Student: The target is a four helix bundle protein from the Patescibacteria group: MGGYYKFEKLETWKRAREFLKVVYIISKDFPDDERFGLTSQMRRATLSIVLNIAEGSQRNSDKDFVRFLQISYGSLLEVVSCCYTAKDLGYLSEERFSFIYNKSHIVAKKINSLKKTLTK

The starting nanobody, numbered sequentially along its chain, is: QVQLVESGGGLVQAGGSLRLSCAASGSTLSNYDVGWYRQAPGKQRELVAVITSTGLTAYADSVEGRSTISSDNAKNTVYLQLSSLKPEDTAVYYCNASILVDRRRRRRAHYWGQGTQVTVSS

The predicted pose of the binder on its target:
Amino acid sequence: MGGYYKFEKLETWKRAREFLKVVYIISKDFPDDERFGLTSQMRRATLSIVLNIAEGSQRNSDKDFVRFLQISYGSLLEVVSCCYTAKDLGYLSEERFSFIYNKSHIVAKKINSLKKTLTK
Amino acid sequence: QVQLVESGGGLVQAGGSLRLSCAASGSTLSNYDVGWYRQAPGKQRELVAVITSTGLTAYADSVEGRSTISSDNAKNTVYLQLSSLKPEDTAVYYCNASILVDRRRRRRAHYWGQGTQVTVSS
């Protein structure tokens, strides 16, 4: 059975992990000279989504948890902006951009849905 | 260098299943990232599923939960299993294999198969 930590049962956390995998797959094709630039920034922002959901789940209040979910949403927006940047620079095909963009919507919906349950 | 041949398409009733195959020659497919794409008439080609050379997989929302991409290194083949087929899955399905061939210029070689038609009837 698994799930000692509270966040392990959260659908929002599970979807964020899947999105992280997509970001790593897609950014694998970015040029090597972006290794410490766009690639690093995009991957760090995506990891921040996952980590803030986990951190927030341990907070004493739902209000605090919502604050951490807002941080995760901000990081998601950063990743989406990186995707547009990558497309503009020719690192992403339209097909691969659409793939990751659509995946980001799933995470956004899950974050928003979880926030709603915590605010009433 | 790598040559790809798709197979396994055909006419199938809605709710049915198909396994598409992408067989490679001229190179070892396990060294490539492999993607299945599809294109319906009059529509843009879309990425359906991807498997990396390290075995990570990802799926488009339209097929998640009813598709599986996998590899058989002994047969030098990548498969896409589709189930619960819908009329909107009707398309030509293409296999794409890609590999980094010039790290300094950040160039990837992309190799495409000829495609295999999937037609889902109601």
């Amino acid at each position: 059975m698994g799930g000692y930590y509270k966040f392990e049962k959260l659908e929002t956390w599970k979807r964020a992990r899947e999105f992280l995998k997509v970001v790593y797959i897609i950014s694998k094709d970015f040029p090597d000279d972006e290794r410490f630039g766009l690639t690093s920034q995009m991957r760090r922002a995506t990891l921040s989504i996952v980590l803030n959901i986990a951190e927030g789940s341990q907070r004493n209040s739902d209000k605090d948890f919502v604050r951490f979910l807002q941080i995760s949403y901000g990081s998601l927006l950063e990743v989406v902006s990186c995707c547009y940047t990558a497309k503009d620079l020719g690192y992403l095909s339209e097909e691969r951009f659409s793939f990751i963009y659509n995946k980001s919507h799933i995470v956004a919906k899950k974050i928003n849905s979880l926030k709603k349950t915590l605010t009433k | 260098q790598v040559q790809l041949v798709e197979s396994g398409g055909g006419l199938v009733q809605a709710g049915g299943s198909l396994r598409l195959s992408c067989a490679a020659s001229g190179s070892t497919l396990s060294n490539y990232d492999v993607g299945w794409y599809r294109q319906a008439p009059g529509k843009q080609r879309e990425l359906v599923a991807v498997i990396t050379s390290t075995g990570l997989t990802a799926y488009a929302d339209s097929v998640e939960g009813r598709s599986t991409i996998s590899s058989d290194n002994a047969k030098n083949t990548v498969y896409l299993q589709l189930s619960s087929l819908k009329p909107e899955d009707t398309a030509v399905y293409y296999c794409n294999a890609s590999i980094l061939v010039d790290r300094r210029r950040r160039r990837r070689a992309h190799y495409w198969g000829q495609g295999t038609q999937v037609t889902v009837s109601s």

Tutor: All structures and binding outcomes here are computed predictions rather than measurements.

Student: The first step is Tyr59Trp in the binder's CDR2, where the backbone hydrogen-bonds to target Lys103. What happens?

Tutor: Predicted binding is about the same, so the starting design remains the template. The hydrogen bond survives, probably because it needs no particular side chain, though binder Asp61 loses its salt bridge to Lys103.

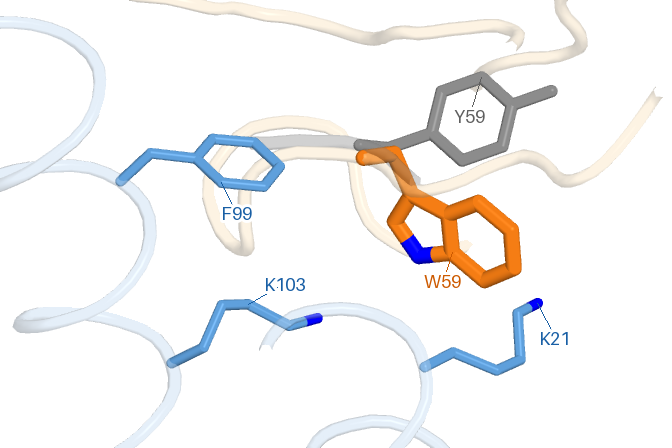
Tyr59Trp beside target Lys21, Phe99 and Lys103, with the old side chain gray, the new one orange and target residues blue. Each close-up shows one of several predicted models, with close polar atoms joined by dashes; the text goes by what most predictions agree on, which may be fewer bonds.

Student: What about Ser53Lys? That CDR2 serine hydrogen-bonds to target Lys28.

Tutor: It scores level with the template and is not kept. The new lysine only grazes Lys28, so the serine's bond seems dispensable.

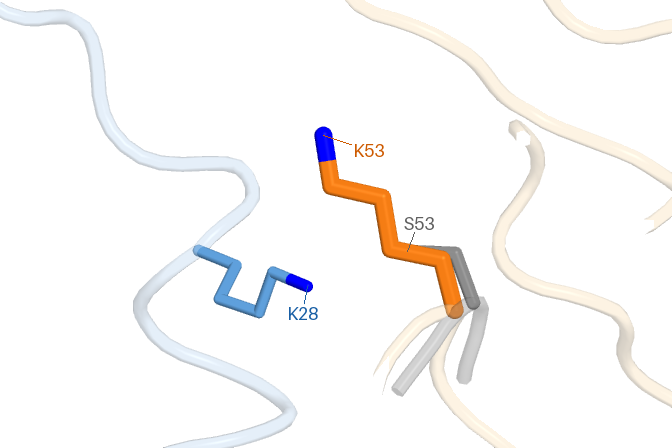
Ser53Lys beside target Lys28.

Student: Next come Ala58Trp, Tyr59Asp, Arg103Lys and Arg106Lys. Ala58 rests on target Phe99 and Tyr59 bonds to Lys103. In CDR3, Arg103 has no steady contact, while Arg106 lies against target Pro31 and Asp32.

Tutor: Predicted affinity falls sharply, and the model finds no reliable pose. Tryptophan may not fit where alanine meets Phe99, but no single mutation can be blamed.

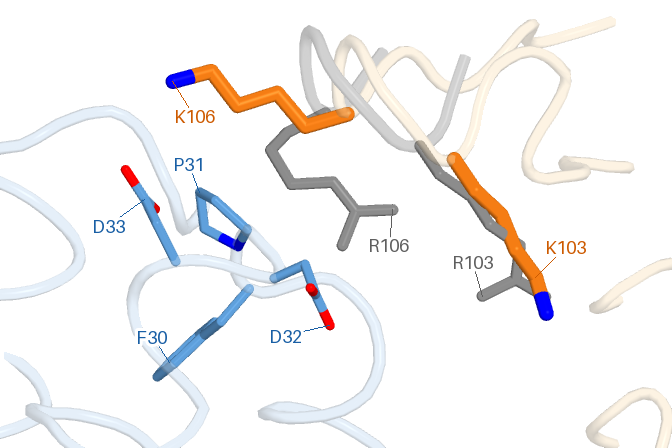
Arg106Lys and Arg103Lys, laid onto the template's pose, with target Phe30, Pro31, Asp32 and Asp33.

Student: And Thr52Leu, at a CDR2 residue that sits against target Ile25?

Tutor: It scores below the template. Leucine still touches Ile25, and binder Leu56 now reaches target Lys21. The contacts don't explain the drop, though the larger side chain may fit awkwardly.

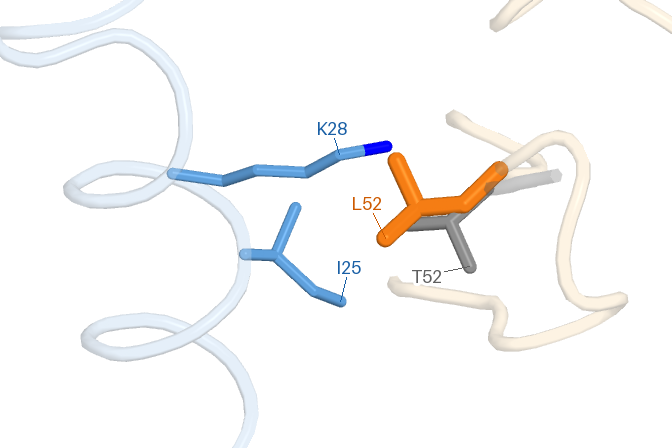
Thr52Leu beside target Ile25 and Lys28.

Student: Suppose we combine Thr52Ser, Ala58Gly, Arg103Leu and Arg108Pro. Thr52 and Ala58 touch target Ile25 and Phe99, Arg103 has no steady partner, and CDR3's Arg108 forms a salt bridge with target Asp29.

Tutor: By the model, that is much less likely to bind, and its placement is uncertain. Trimming hydrophobic contacts while removing a salt bridge may cost too much at once.

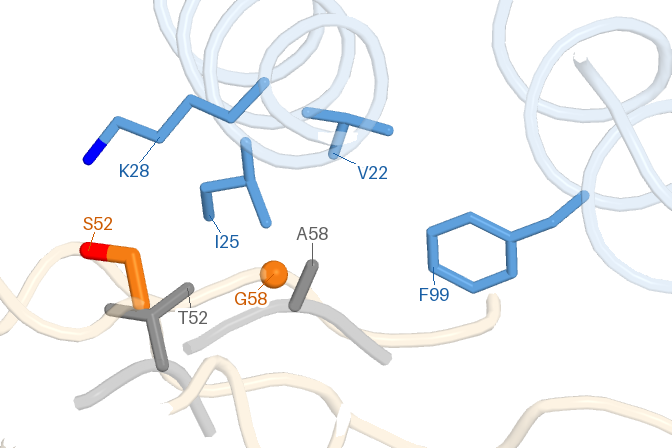
Ala58Gly and Thr52Ser with target Val22, Ile25, Lys28 and Phe99.

Student: How do Thr52Tyr and Tyr59Met fare, replacing the residues that meet target Ile25 and Lys103?

Tutor: Predicted binding is far weaker, with no dependable pose. I suspect the ring crowds position 52, since position 59 accepted tryptophan, but this pair cannot establish that.

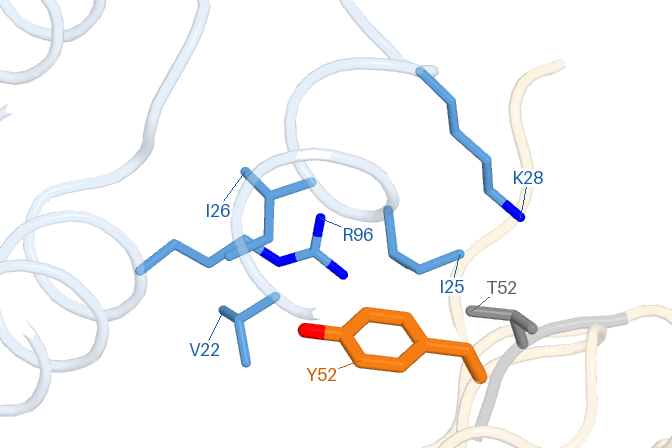
Thr52Tyr with target Val22, Ile25, Ile26, Lys28 and Arg96.

Student: In CDR3, what about Arg106Tyr with Arg108Asn? The first arginine touches target Pro31 and Asp32, and the second pairs with Asp29.

Tutor: The pair is expected to hurt. Tyr106 spreads over target Asp29, Phe30, Pro31 and Tyr91, bonding to Tyr91's backbone, and binder Arg103 reaches Asp32. Asn108 offers Asp29 a hydrogen bond in place of the salt bridge. The added contacts may not repay the loss of positive charge beside this acidic stretch.

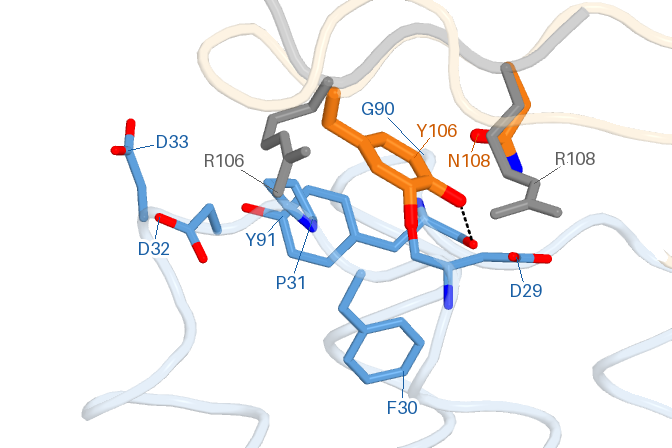
Arg106Tyr and Arg108Asn with target Asp29, Phe30, Pro31, Asp32, Asp33, Gly90 and Tyr91.

Student: What does Thr52Ser do alone, given threonine's contact with target Ile25?

Tutor: Predicted affinity hardly moves, and the template stands. Serine leaves Ile25 and just brushes target Lys28, so threonine's methyl group apparently adds little.

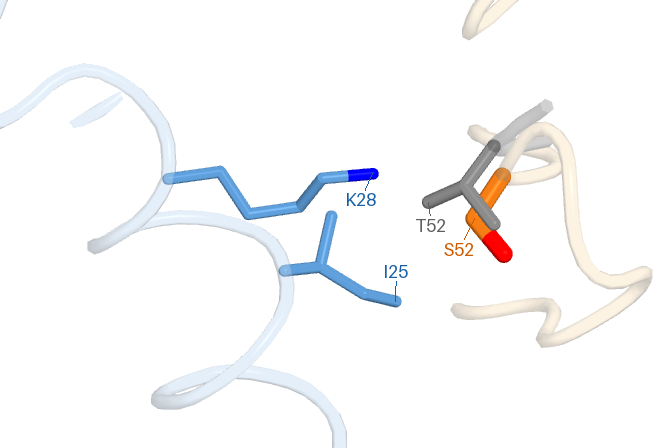
Thr52Ser beside target Ile25 and Lys28.

Student: And Tyr59Asn, at the backbone bond to target Lys103?

Tutor: It scores about the same and is set aside. As with tryptophan, the bond persists while binder Asp61 loses its bridge to Lys103. Side-chain size seems unimportant here.

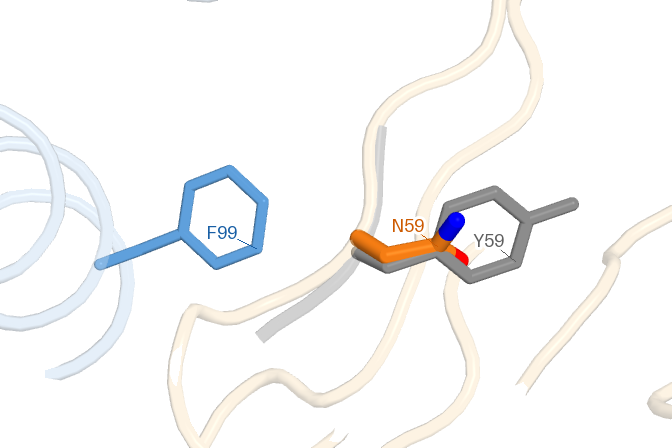
Tyr59Asn beside target Phe99.

Student: CDR2's Leu56 also leans on target Ile25. How does Leu56Phe do?

Tutor: Predicted binding is weaker. Phenylalanine makes no steady contact, suggesting that its flat ring cannot settle against Ile25 as leucine does. Elsewhere, binder Arg45 nestles against target Glu95, and binder Asp33 no longer sits close to target Asp29, but these shifts don't compensate.

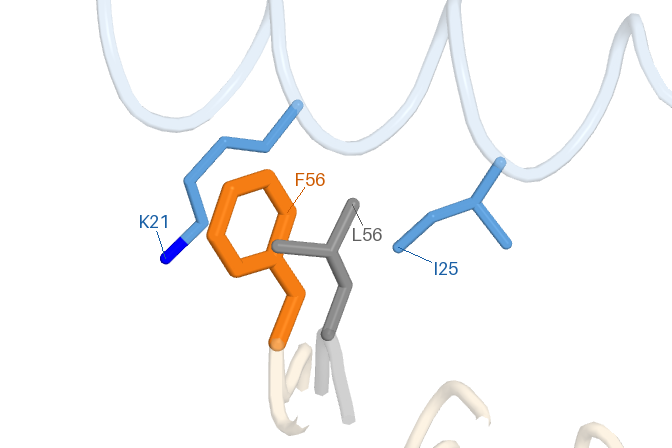
Leu56Phe beside target Lys21 and Ile25.

Student: Now take Thr57Ala, Tyr59Phe, Arg103Leu and Arg108Leu. The backbones of Thr57 and Tyr59 bond to target Lys21 and Lys103, Arg103 lacks a steady contact, and Arg108 pairs with target Asp29.

Tutor: This scores far below the template and yields no trustworthy pose. Replacing arginines with leucines may weaken attraction to the acidic stretch, though the mutations' effects can't be separated.

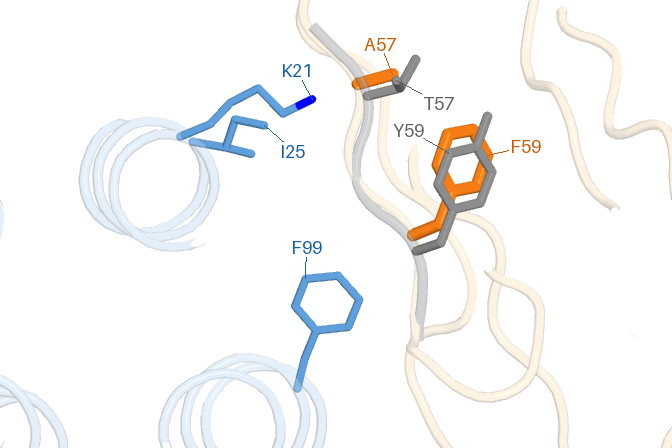
Thr57Ala and Tyr59Phe with target Lys21, Ile25 and Phe99.

Student: What about Thr52Leu, Ala58Ser, Arg103Pro and Arg108Tyr? The old residues touch target Ile25, Phe99, nothing steadily, and Asp29, respectively.

Tutor: Predicted affinity is roughly unchanged, so we keep the template. The binder docks differently, however. Leu52 meets target Phe99, Ser58 touches Phe99 and Lys103, and Pro103 has no steady partner. Tyr108 bonds to target Tyr91's backbone and lies against Leu92 and Ser93. That says little about how these residues suit the original pose.

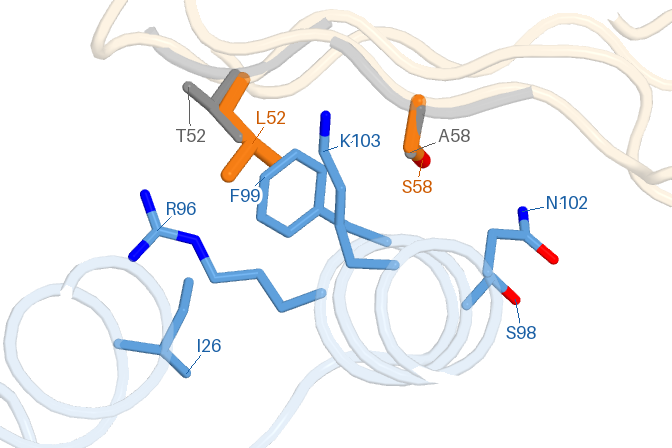
Ala58Ser and Thr52Leu, with the old binder laid onto the new pose, near target Ile26, Arg96, Ser98, Phe99, Asn102 and Lys103.

Student: Binder Ser98, in CDR3, makes no steady target contact. What does Ser98Gly do?

Tutor: Predicted affinity rises, and this becomes the template. Glycine makes no steady contact either, and binder Arg106 loses touch with target Pro31. The contacts don't explain the gain; perhaps glycine lets the loop settle differently.

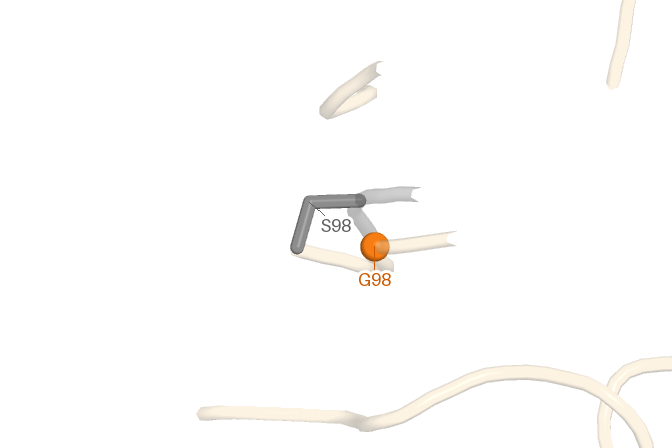
Ser98Gly, with no target residue close enough to be drawn.

Student: On that template, consider Val50Trp and Tyr59Gln. CDR2's Val50 touches target Ile25, and Tyr59 has its backbone bond to Lys103.

Tutor: Predicted binding is much weaker. Trp50 contacts target Val22, Ile25, Ile26 and Arg96, Gln59 keeps the bond, and binder Arg106 gains one to target Lys28's backbone. Since position 59 has been tolerant, the bulky tryptophan is the likelier cause. Touching more residues need not mean fitting better.

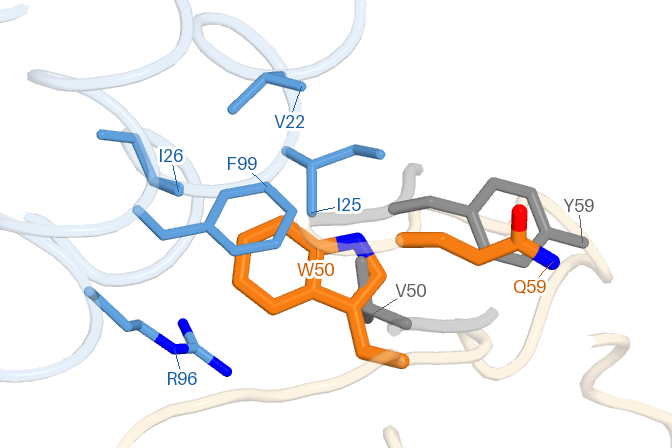
Val50Trp and Tyr59Gln with target Val22, Ile25, Ile26, Arg96 and Phe99.

Student: And Thr52Phe, at the contact with target Ile25?

Tutor: It is expected to hurt badly, and the model cannot place the binder with confidence. This mutation comes alone, which strengthens the inference that an aromatic ring is too big here.

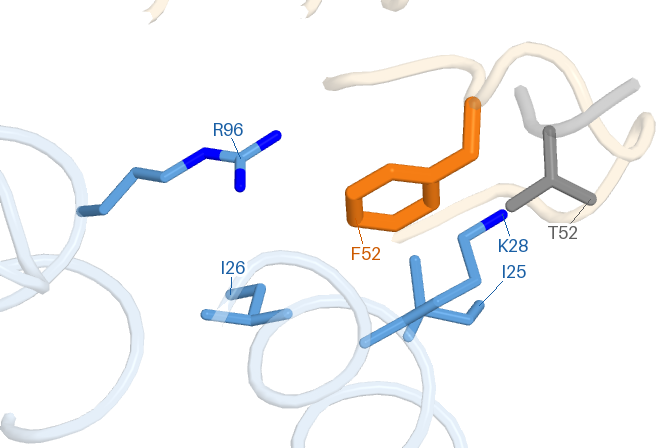
Thr52Phe with target Ile25, Ile26, Lys28 and Arg96.

Student: Next are Asp33Ser and Thr54Asp. The binder's Asp33, in CDR1, forms a salt bridge with target Lys28 and began close to target Asp29. Thr54, in CDR2, has no steady contact.

Tutor: The pair scores above the template and replaces it. Asp54 takes over the bridge to Lys28, while Ser33 hydrogen-bonds to Asp29. Binder Tyr37 gains a bond to target Arg96 and Thr52 meets Lys28, though Asp61 leaves target Ile106 and Arg108 loses its bridge to Asp29. Moving the negative charge plausibly satisfies Lys28 without repelling Asp29, but neither mutation is tested alone.

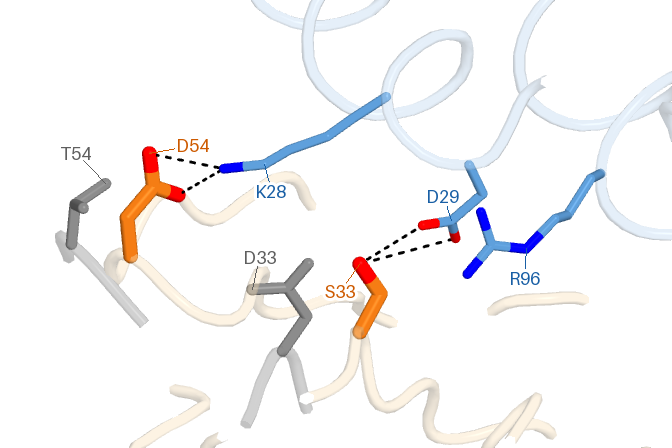
Asp33Ser and Thr54Asp with target Lys28, Asp29 and Arg96.

Student: Binder Thr52 now touches both Ile25 and Lys28 of the target. How does Thr52Leu fare in this setting?

Tutor: By the model, it is far less likely to bind. Leucine keeps both contacts and binder Arg108 touches target Asp29, but Tyr37 loses its bond to Arg96. The extra bulk may nudge the surrounding interface out of place.

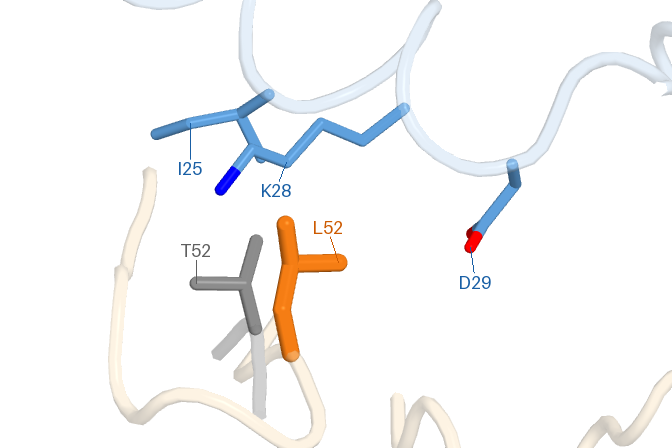
Thr52Leu beside target Ile25, Lys28 and Asp29.

Student: What about Ser30Gly and Asn31Ile in CDR1, Ser53Asp in CDR2 and Arg104Pro in CDR3? Ser53 now only skims target Lys28, and the others have no steady contacts.

Tutor: Predicted binding is stronger, making this the template. Asp53 joins Asp54 in pairing with Lys28, while Gly30, Ile31 and Pro104 make no steady contacts. Binder Tyr32 now lies against Lys28 and hydrogen-bonds to target Asp29, as Ser33 loses that bond, and Leu56 reaches target Lys21. The added salt bridge is an appealing explanation, but the other mutations could help by reshaping the loops.

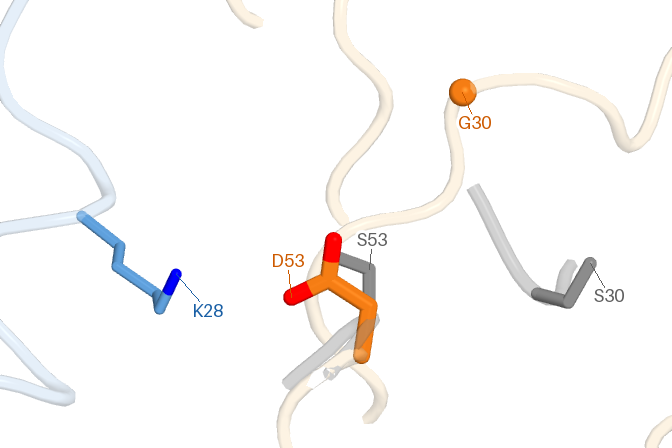
Ser53Asp and Ser30Gly with target Lys28.

Student: Which design is best overall?

Tutor: That latest template, which carries Ser30Gly, Asn31Ile, Asp33Ser, Ser53Asp, Thr54Asp, Ser98Gly and Arg104Pro. It scores far above the start, with a confidently predicted interface: QVQLVESGGGLVQAGGSLRLSCAASGSTLGIYSVGWYRQAPGKQRELVAVITDDGLTAYADSVEGRSTISSDNAKNTVYLQLSSLKPEDTAVYYCNAGILVDRPRRRRAHYWGQGTQVTVSS

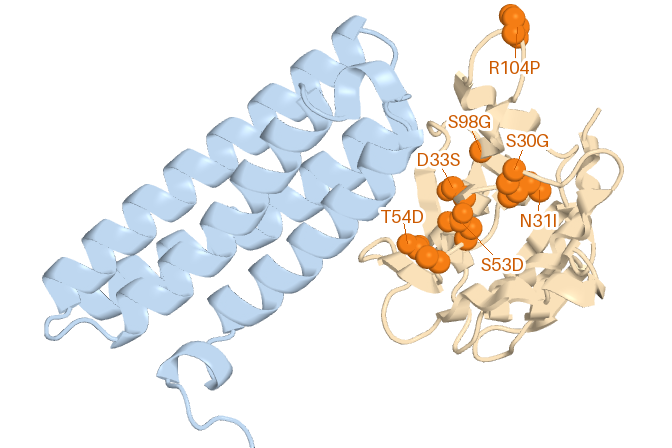
The final complex, with the target pale blue, the binder pale orange and side chains that differ from the start as orange spheres.

Student: So what does this target want from a binder?

Tutor: The predictions favor modest hydrophobic contacts surrounded by matched charges. Binder Val50, Thr52 and Leu56 cover target Ile25, while Leu47, Ala58 and Ala60 meet Phe99. Position 52 does best with threonine or serine. Target Lys28 appears to suit aspartates at binder positions 53 and 54, with neutral Ser33 and hydrogen-bonding Tyr32 near Asp29.

In CDR3, the predictions favor glycine at 98 and keeping Arg106 and Arg108, which end up paired with target Asp32, while His110 bonds to Asp29. The framework contributes too: Arg45 pairs with target Glu95, Tyr37 bonds to Arg96, and Asp61 and Glu64 pair with Lys103. Binder positions 57 and 59 hold target Lys21 and Lys103 through their backbones, and 59 accepts varied side chains.

In this pose, the predictions argue against leucine or aromatic rings at 52 and phenylalanine at 56. Less certainly, because those mutations come in groups, they also disfavor tryptophan at 50 or 58 and removing the arginines that face the target's acidic stretch.